A tryptophan on a helix, with lysines and a hydrophobic patch beside it, marks the binding site on Immunity protein 8 from Pseudomonas. Every structure and binding effect described here is computed rather than measured.

The target's sequence: MNAKLKRVHSPDIYNLENHHPECSDDFSFLLQAMIGPADEDGEESFDIEVCTPKWIEKKLGLDEVLVGMHYIIVREYNYQKIIHTIEKFLLSCSGANWNEVSKKVSRLGLWEFESYEDGGHE

The starting binder, a nanobody: QWQLVESGGGLVQAGGSLRLSCTASGFTLSTFPVGWYRQTAGNEREWVAFISDSGSTDYADSVKGRFTISRDNAKNTVYLQMNSLKPEDTAVYYCAARLHLLFLKVGDRLRYWGQGTPVTVSS

The two are predicted to dock like this:
């Protein structure tokens, strides 16, 4: 069983394909990658913070340490490069069933059912 | 406790204007992106407008040029100015503050929602 990117959307951006950030090197947005089995209908959300190094530096206090999970770092906004990066990652996300596949995919983005199953990660 | 409260909804004739407010208590709203959404009975919430933590804005095509989202950090409030209202703008309007995944902690929600404020636009 293989993973496929079915569609993407964002609560921050109306049209991801046509988006032009006001500041080319200082932004962050939530990307919701809808991913499901390649040969079946259905999709689940895997949440990714897409951000720039300058945005991270501005948000991170001098003494703060953050564990880097579930984000894609870019120097500028390029929709096709972001999509390609996700699709390349999914090439390594194969398994016997959806549970195995989705665990591998969850290394890239926060899985919607991971939050519900664990109860403490909303 | 973190709360968002919408206000400013009501009944207005087509072509009229309303200003909705989204006020936070228990946290500083200016540190989070904020979105406005609307919902009619039996449908999913529709994305309307968004303002980032840095002040960048975006709008759905259906409201572009008529609606304006803004912040007043001194009042811990985000506004939605709605002009040239149409009957199809009739909905319950919600605001939501979006937490950044980078800073998400155990027990946090990705979004905190208000309770909604109804808007009715009569023809």
């Amino acid at each position: 069983m293989n993973a496929k990117l079915k569609r993407v959307h964002s609560p921050d951006i109306y049209n991801l394909e046509n988006h032009h950030p006001e500041c080319s090197d200082d932004f962050s947005f939530l990307l919701q990658a809808m991913i499901g089995p390649a040969d079946e209908d259905g999709e689940e959300s895997f949440d990714i913070e897409v951000c720039t190094p300058k945005w991270i530096e501005k948000k991170l206090g001098l003494d703060e340490v953050l564990v880097g999970m579930h984000y894609i770092i870019v120097r500028e906004y390029n929709y096709q490069k972001i999509i390609h990066t996700i699709e390349k990652f999914l090439l390594s996300c194969s398994g016997a069933n959806w549970n195995e596949v989705s665990k591998k995919v969850s290394r890239l983005g926060l899985w919607e059912f991971e939050s519900y199953e664990d109860g403490g990660h909303e | 406790q973190w709360q968002l409260v919408e206000s400013g909804g009501g009944l207005v004739q087509a072509g009229g204007s309303l200003r909705l407010s989204c006020t936070a208590s228990g946290f500083t709203l200016s540190t989070f992106p904020v979105g406005w959404y609307r919902q009619t009975a039996g449908n999913e919430r529709e994305w309307v407008a968004f303002i980032s933590d840095s002040g960048s804005t975006d709008y759905a095509d259906s409201v572009k040029g008529r609606f304006t989202i803004s912040r007043d950090n001194a009042k811990n409030t985000v506004y939605l100015q709605m002009n040239s209202l149409k009957p199809e703008d009739t909905a319950v309007y919600y605001c939501a503050a979006r937490l950044h995944l980078l800073f998400l902690k155990v027990g946090d929600r990705l979004r905190y929602w208000g309770q909604g404020t109804p808007v009715t636009v009569s023809s």

Numbering runs sequentially along each chain, not by an antibody scheme. The binder's CDR3 loop lies against that tryptophan, Trp55, and the target strands bearing Leu30 and Glu49. CDR2 reaches the helix at target Lys59 and joins the framework against the target loop from Pro11 to Tyr14. Each design edits the current lead, initially the starting binder.

Binder Thr31 grazes target Lys59, while binder Leu101 nestles among target Leu30, Asp47, Ile48, Glu49 and Leu110. Would T31Q with L101F make a stronger or a weaker candidate? Weaker, the prediction suggests. Gln31 still only grazes the lysine. Phe101 adds target His70 and Tyr71 but loses the backbone hydrogen bond to Glu49, so the ring may shift the loop.

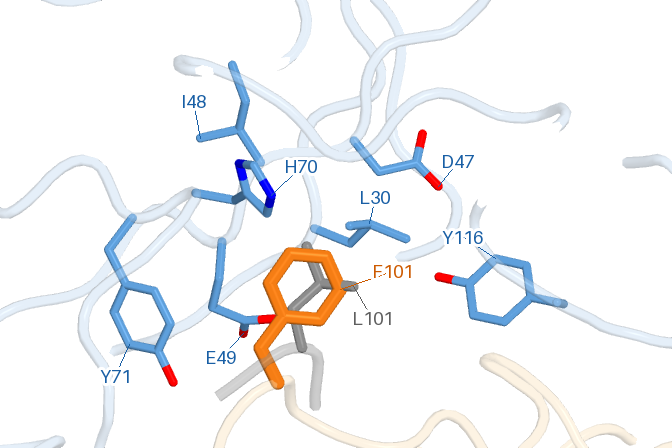
L101F is shown with the old side chain gray, the new one orange, and target residues, including Leu30, Glu49 and Tyr71, blue. Only one of the repeated predictions is pictured each time, with dashes for its possible hydrogen bonds; the discussion ignores those that don't recur across predictions.

Now L101F replaces the same nestled leucine alongside D108E, at a CDR3 position with no lasting target contact. Tighter, looser, or the same? Far looser, as modelled. No reliable binding arrangement emerges. The bulky ring is again suspect, though contacts cannot explain the larger drop.

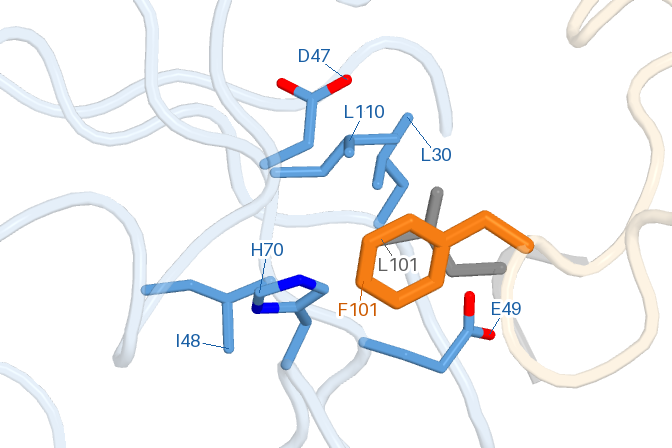
L101F appears among target Leu30, Ile48, Glu49 and His70.

Is H100N with D108E an upgrade, given that of these binder residues only His100 rests on the target, at Trp55? No, it is a predicted sideways move. Asn100 still meets Trp55, and Glu108 stays free. Apparently this contact does not require the histidine ring.

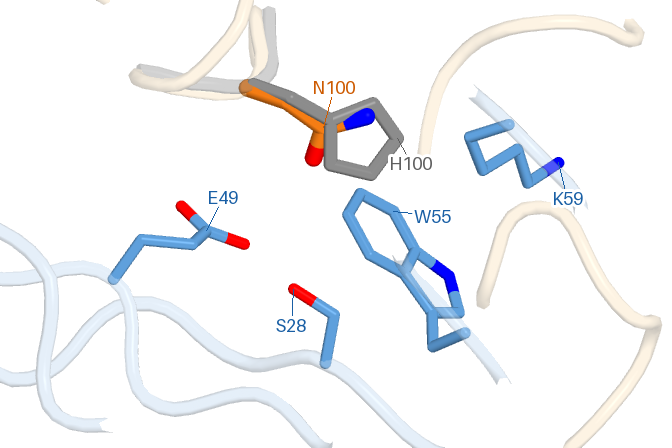
H100N is drawn with target Glu49, Trp55 and Lys59.

In CDR2, Phe50 covers target Pro11 and Asp12; in CDR3, Lys105 has no regular partner. Would F50L with K105R strengthen or weaken binding? Weaken it greatly, by prediction, leaving the binder's placement uncertain. A flat ring may suit that target loop better than a branched leucine, but neither edit is tested alone.

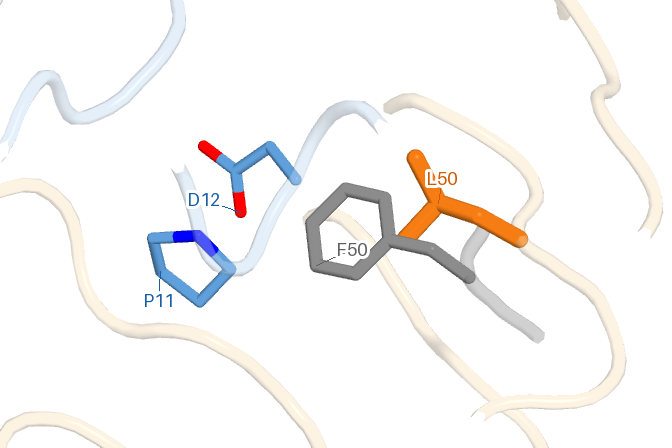
F50L is shown beside target Pro11 and Asp12.

Binder Arg98 forms salt bridges with target Asp12 and Glu49 and leans on Leu30, while binder His100 meets target Trp55. What is the verdict on R98I with H100K? Much looser predicted binding, with no dependable structure. Isoleucine cannot pair with acids, a likely cost, and the new lysine might also be repelled by target Lys59.

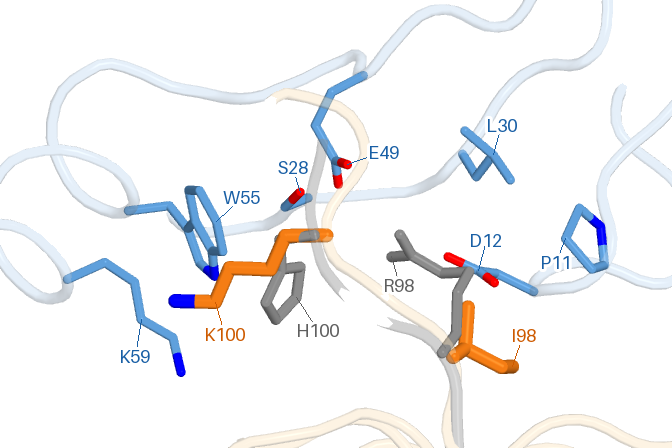
R98I and H100K are laid onto the earlier design's pose, near target Asp12, Glu49 and Trp55.

L101G removes the side chain lodged against target Leu30 and Ile48, and R109K changes a CDR3 residue without a stable contact. Is this an upgrade? No, a steep computed downgrade, and the complex cannot be modelled with confidence. Glycine probably leaves a hollow and makes the loop floppier.

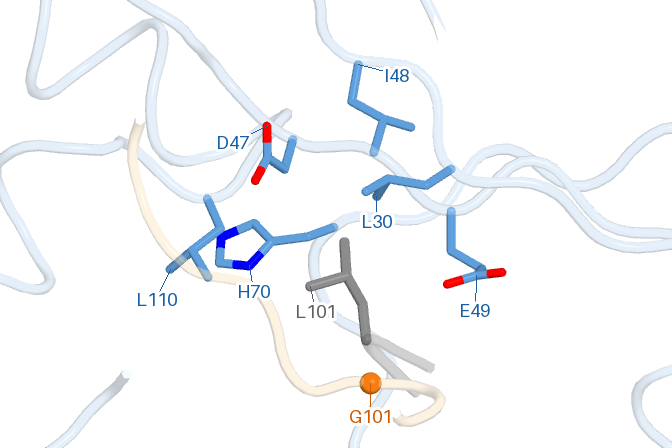
L101G is overlaid on the earlier design's pose, among target Leu30, Ile48 and Glu49.

Asp58 in CDR2 hydrogen-bonds to the backbone of target Tyr14, and Phe103 in CDR3 touches target Trp55, Lys59 and Leu66. Would D58Y with F103W be stronger or weaker? Neither; the predictions look equivalent. Tyr58 moves to target His19 and the Glu22 backbone, while Trp103 adds target Leu60 and a hydrogen bond to Glu64. Losses may offset these gains, since binder Trp47 and Phe50 stop packing against target Pro11.

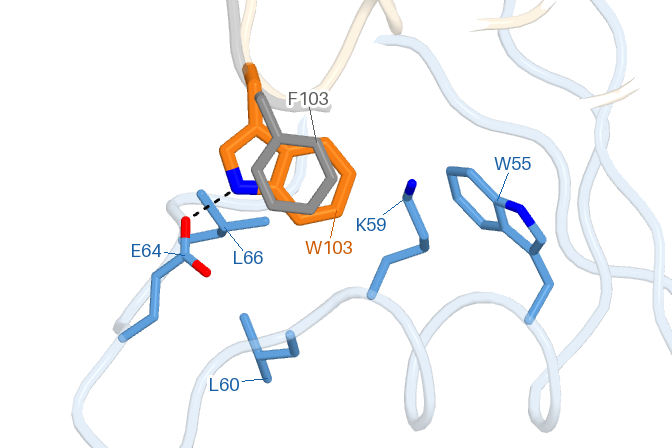
F103W appears with target Trp55, Leu60, Glu64 and Leu66.

Ser54 in CDR2 has no consistent hold on the target. Does S54E make binding tighter, looser, or the same? Tighter, by prediction, and this becomes the current lead. Glu54 forms salt bridges with target Lys58 and Lys59. Pairing with the helix's positive charges seems to outweigh repulsion from nearby target Asp26.

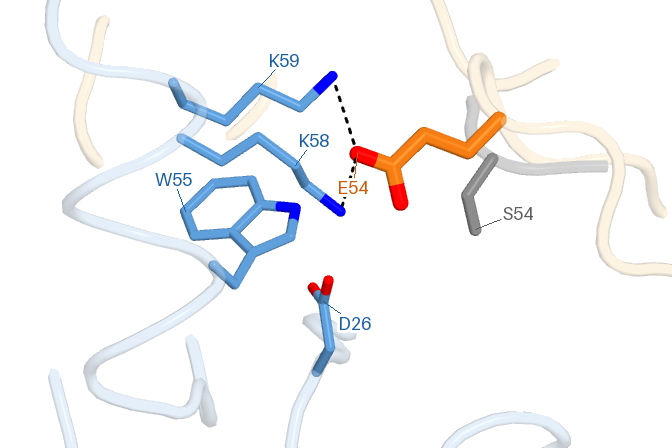
S54E is shown with target Asp26, Lys58 and Lys59.

E54D shortens that lysine-paired acid, and D58Y replaces the aspartate bonded to target Tyr14. Do they improve on the current lead? No, predicted binding falls sharply, and no trustworthy placement remains. D58Y is tolerated alongside F103W, so suspicion falls on Asp54, which might feel target Asp26 without reaching the lysines well. The combination could also be responsible.

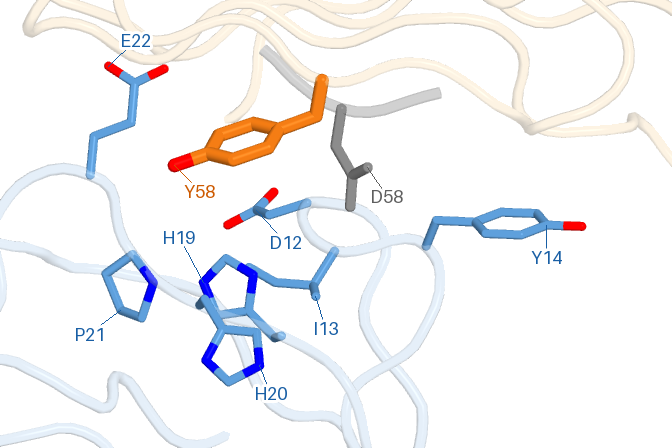
D58Y is drawn near target Tyr14, His19 and Glu22.

Binder Tyr59 brushes target Tyr14, and binder Leu102 sits against target Trp55 and Tyr71. Would Y59G with L102F be a stronger or a weaker candidate? Weaker, as computed. Phe102 adds target Cys51, Ile56 and Leu66, but binder Glu54 loses its salt bridges. Either the larger ring or a more flexible CDR2 may disturb that pairing.

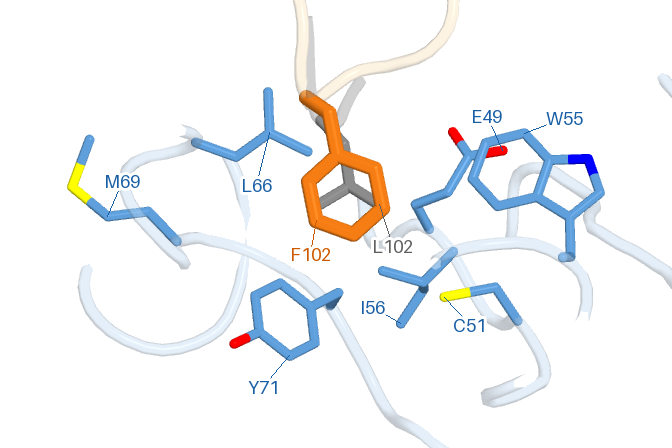
L102F appears among target Trp55, Ile56, Leu66 and Tyr71.

In CDR3, Val106 makes no lasting contact, and Arg111 only skims target Pro11 and Gln32. What is the verdict on V106P with R111F? Tighter predicted binding, so both join S54E in the current lead. Phe111 settles onto target Pro11 and Leu30, nonpolar surfaces suited to a ring. Pro106 stays off the target but may stiffen the loop, so the credit cannot be divided.

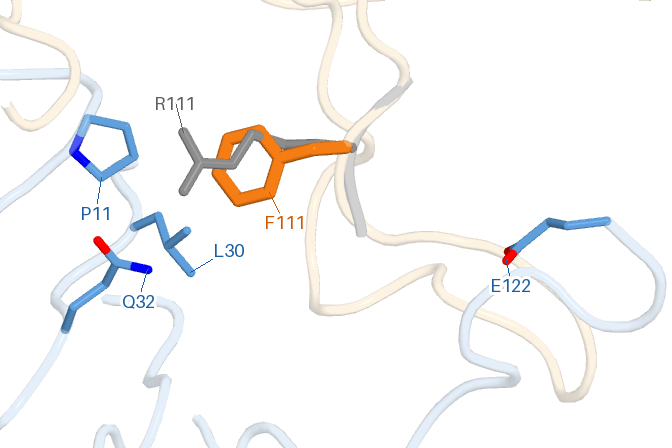
R111F is shown beside target Pro11, Leu30 and Gln32.

Binder Leu102 now touches target Ile56, Leu66 and Tyr71, and its backbone hydrogen-bonds to target Glu49; binder Lys105 remains unpartnered. Is L102P with K105R an upgrade? No, a predicted downgrade. Pro102 touches only target Glu49 and Tyr71, and Arg105 finds no partner. Proline is short and has no backbone NH to donate, which plausibly explains the lost packing and bond.

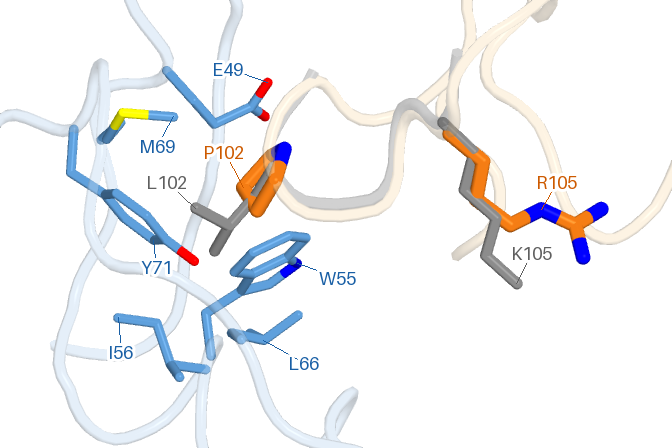
L102P and K105R are drawn with target Glu49, Ile56, Leu66 and Tyr71.

What about L102P alone, replacing that same leucine in the target's hydrophobic patch: stronger or weaker? Weaker, the modelling says. The hydrogen bond and the contacts with target Ile56 and Leu66 disappear again, so proline carries a cost without K105R.

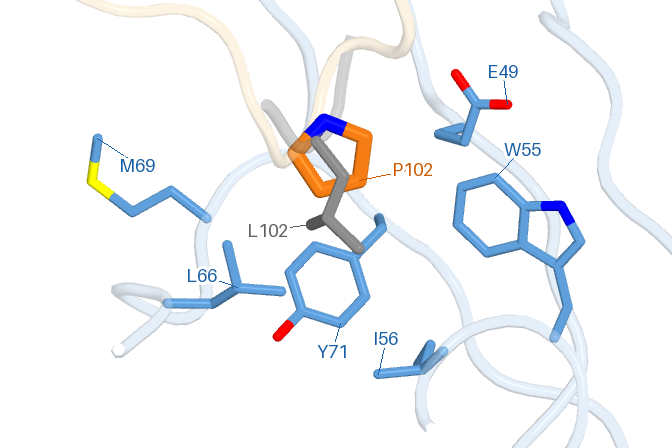
L102P appears beside target Glu49, Ile56 and Leu66.

In the current lead, Arg98 pairs with target Asp12 and lies against target Leu30. Does R98D tighten binding, loosen it, or leave it alone? It loosens predicted binding drastically, with no credible complex to inspect. The reversed charge probably faces repulsion from target Asp12 and Glu49.

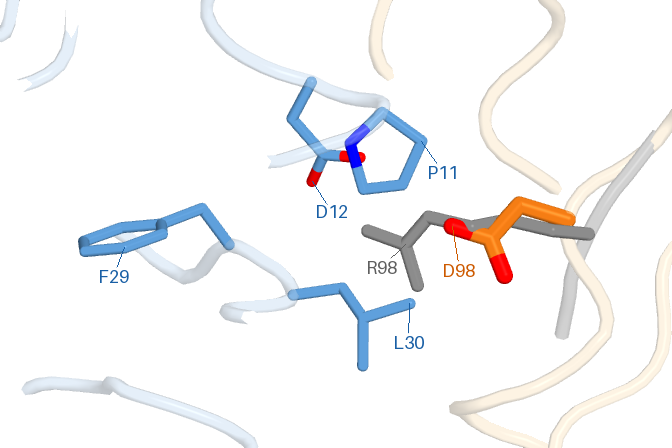
R98D is laid onto the earlier design's pose, near target Asp12 and Leu30.

Is F111E, which puts an acid in place of the ring on target Pro11 and Leu30, an upgrade? No, it is a computed downgrade. Glu111 keeps no stable contact. Because binder Pro106 is still present, this supports a contribution from the phenylalanine itself.

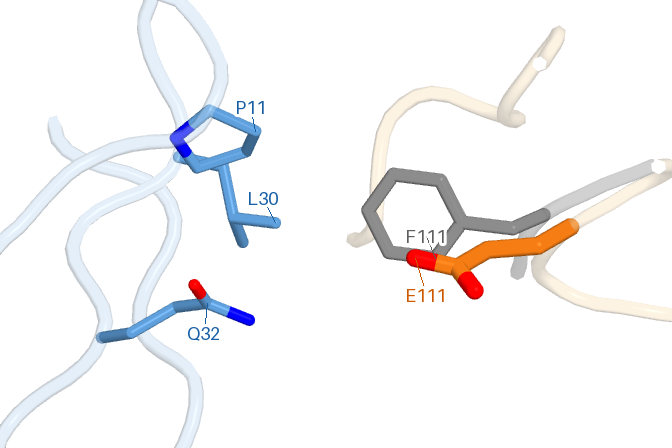
F111E is shown with target Pro11, Leu30 and Gln32.

Pro33 in CDR1 has no regular partner, while binder Leu102 holds the target's hydrophobic patch and Glu49. Would P33N with L102P be stronger or weaker? Neither; it is predicted to roughly match the current lead, which stays. Pro102 sheds the same contacts as before, but Asn33 hydrogen-bonds to target Asp12. Since L102P alone fares worse, P33N appears to compensate, perhaps through that bond.

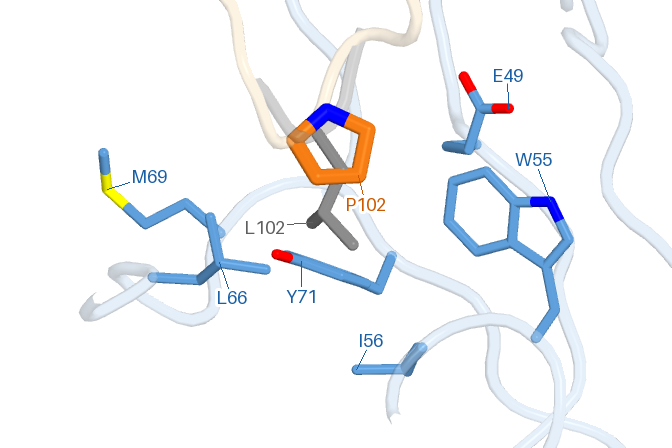
L102P is drawn among target Glu49, Trp55, Leu66 and Tyr71.

L102P replaces that patch-bound leucine again, now with R109P at a CDR3 position lacking a steady partner. Tighter, looser, or the same? Looser, by prediction. Pro102 reaches only target Glu49 and Tyr71, and Pro109 gains no contact that might repay the loss.

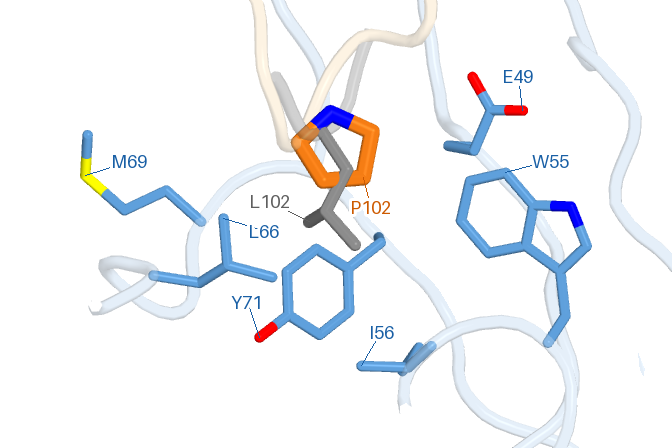
L102P appears with target Glu49, Ile56, Met69 and Tyr71.

The best design overall carries S54E, V106P and R111F. It is predicted to bind far better than the starting nanobody, with moderate confidence in the modelled interface.

Its sequence: QWQLVESGGGLVQAGGSLRLSCTASGFTLSTFPVGWYRQTAGNEREWVAFISDEGSTDYADSVKGRFTISRDNAKNTVYLQMNSLKPEDTAVYYCAARLHLLFLKPGDRLFYWGQGTPVTVSS

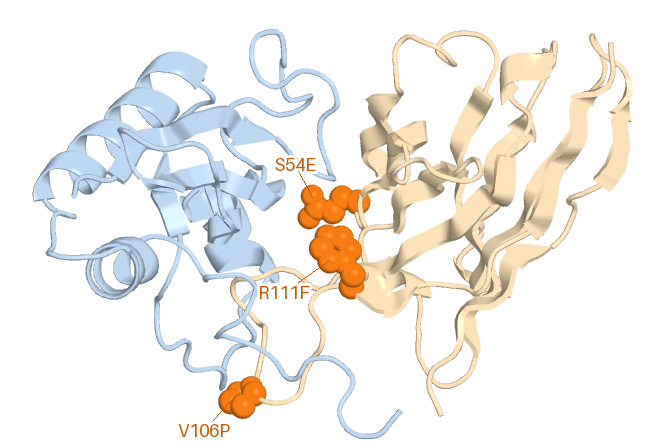
The whole final complex shows the target in pale blue, the binder in pale orange, and side chains that differ from the start as orange spheres.

So what does this target want from a binder? The predictions favor a hydrophobic CDR3 of well-matched size: Leu101 against the target's strands, Leu102 on target Ile56, Leu66 and Tyr71, and both backbones free to bond with target Glu49. They favor aromatic rings at binder position 103, beside target Trp55, and at 111, over target Pro11 and Leu30. Binder Trp47 and Phe50 hold the target loop around Pro11 and Asp12.

Around that core, they favor complementary charges: binder Arg98 facing target Asp12, and binder Glu54 reaching target Lys58 and Lys59. Asparagine at binder position 33 looks promising, though it is seen only alongside L102P. In the binder, they argue against acids at 98 or 111 and proline at 102. Less certainly, because the evidence comes from paired edits, they also discourage enlarging or removing the side chain at 101 and shrinking those at 50 or 54.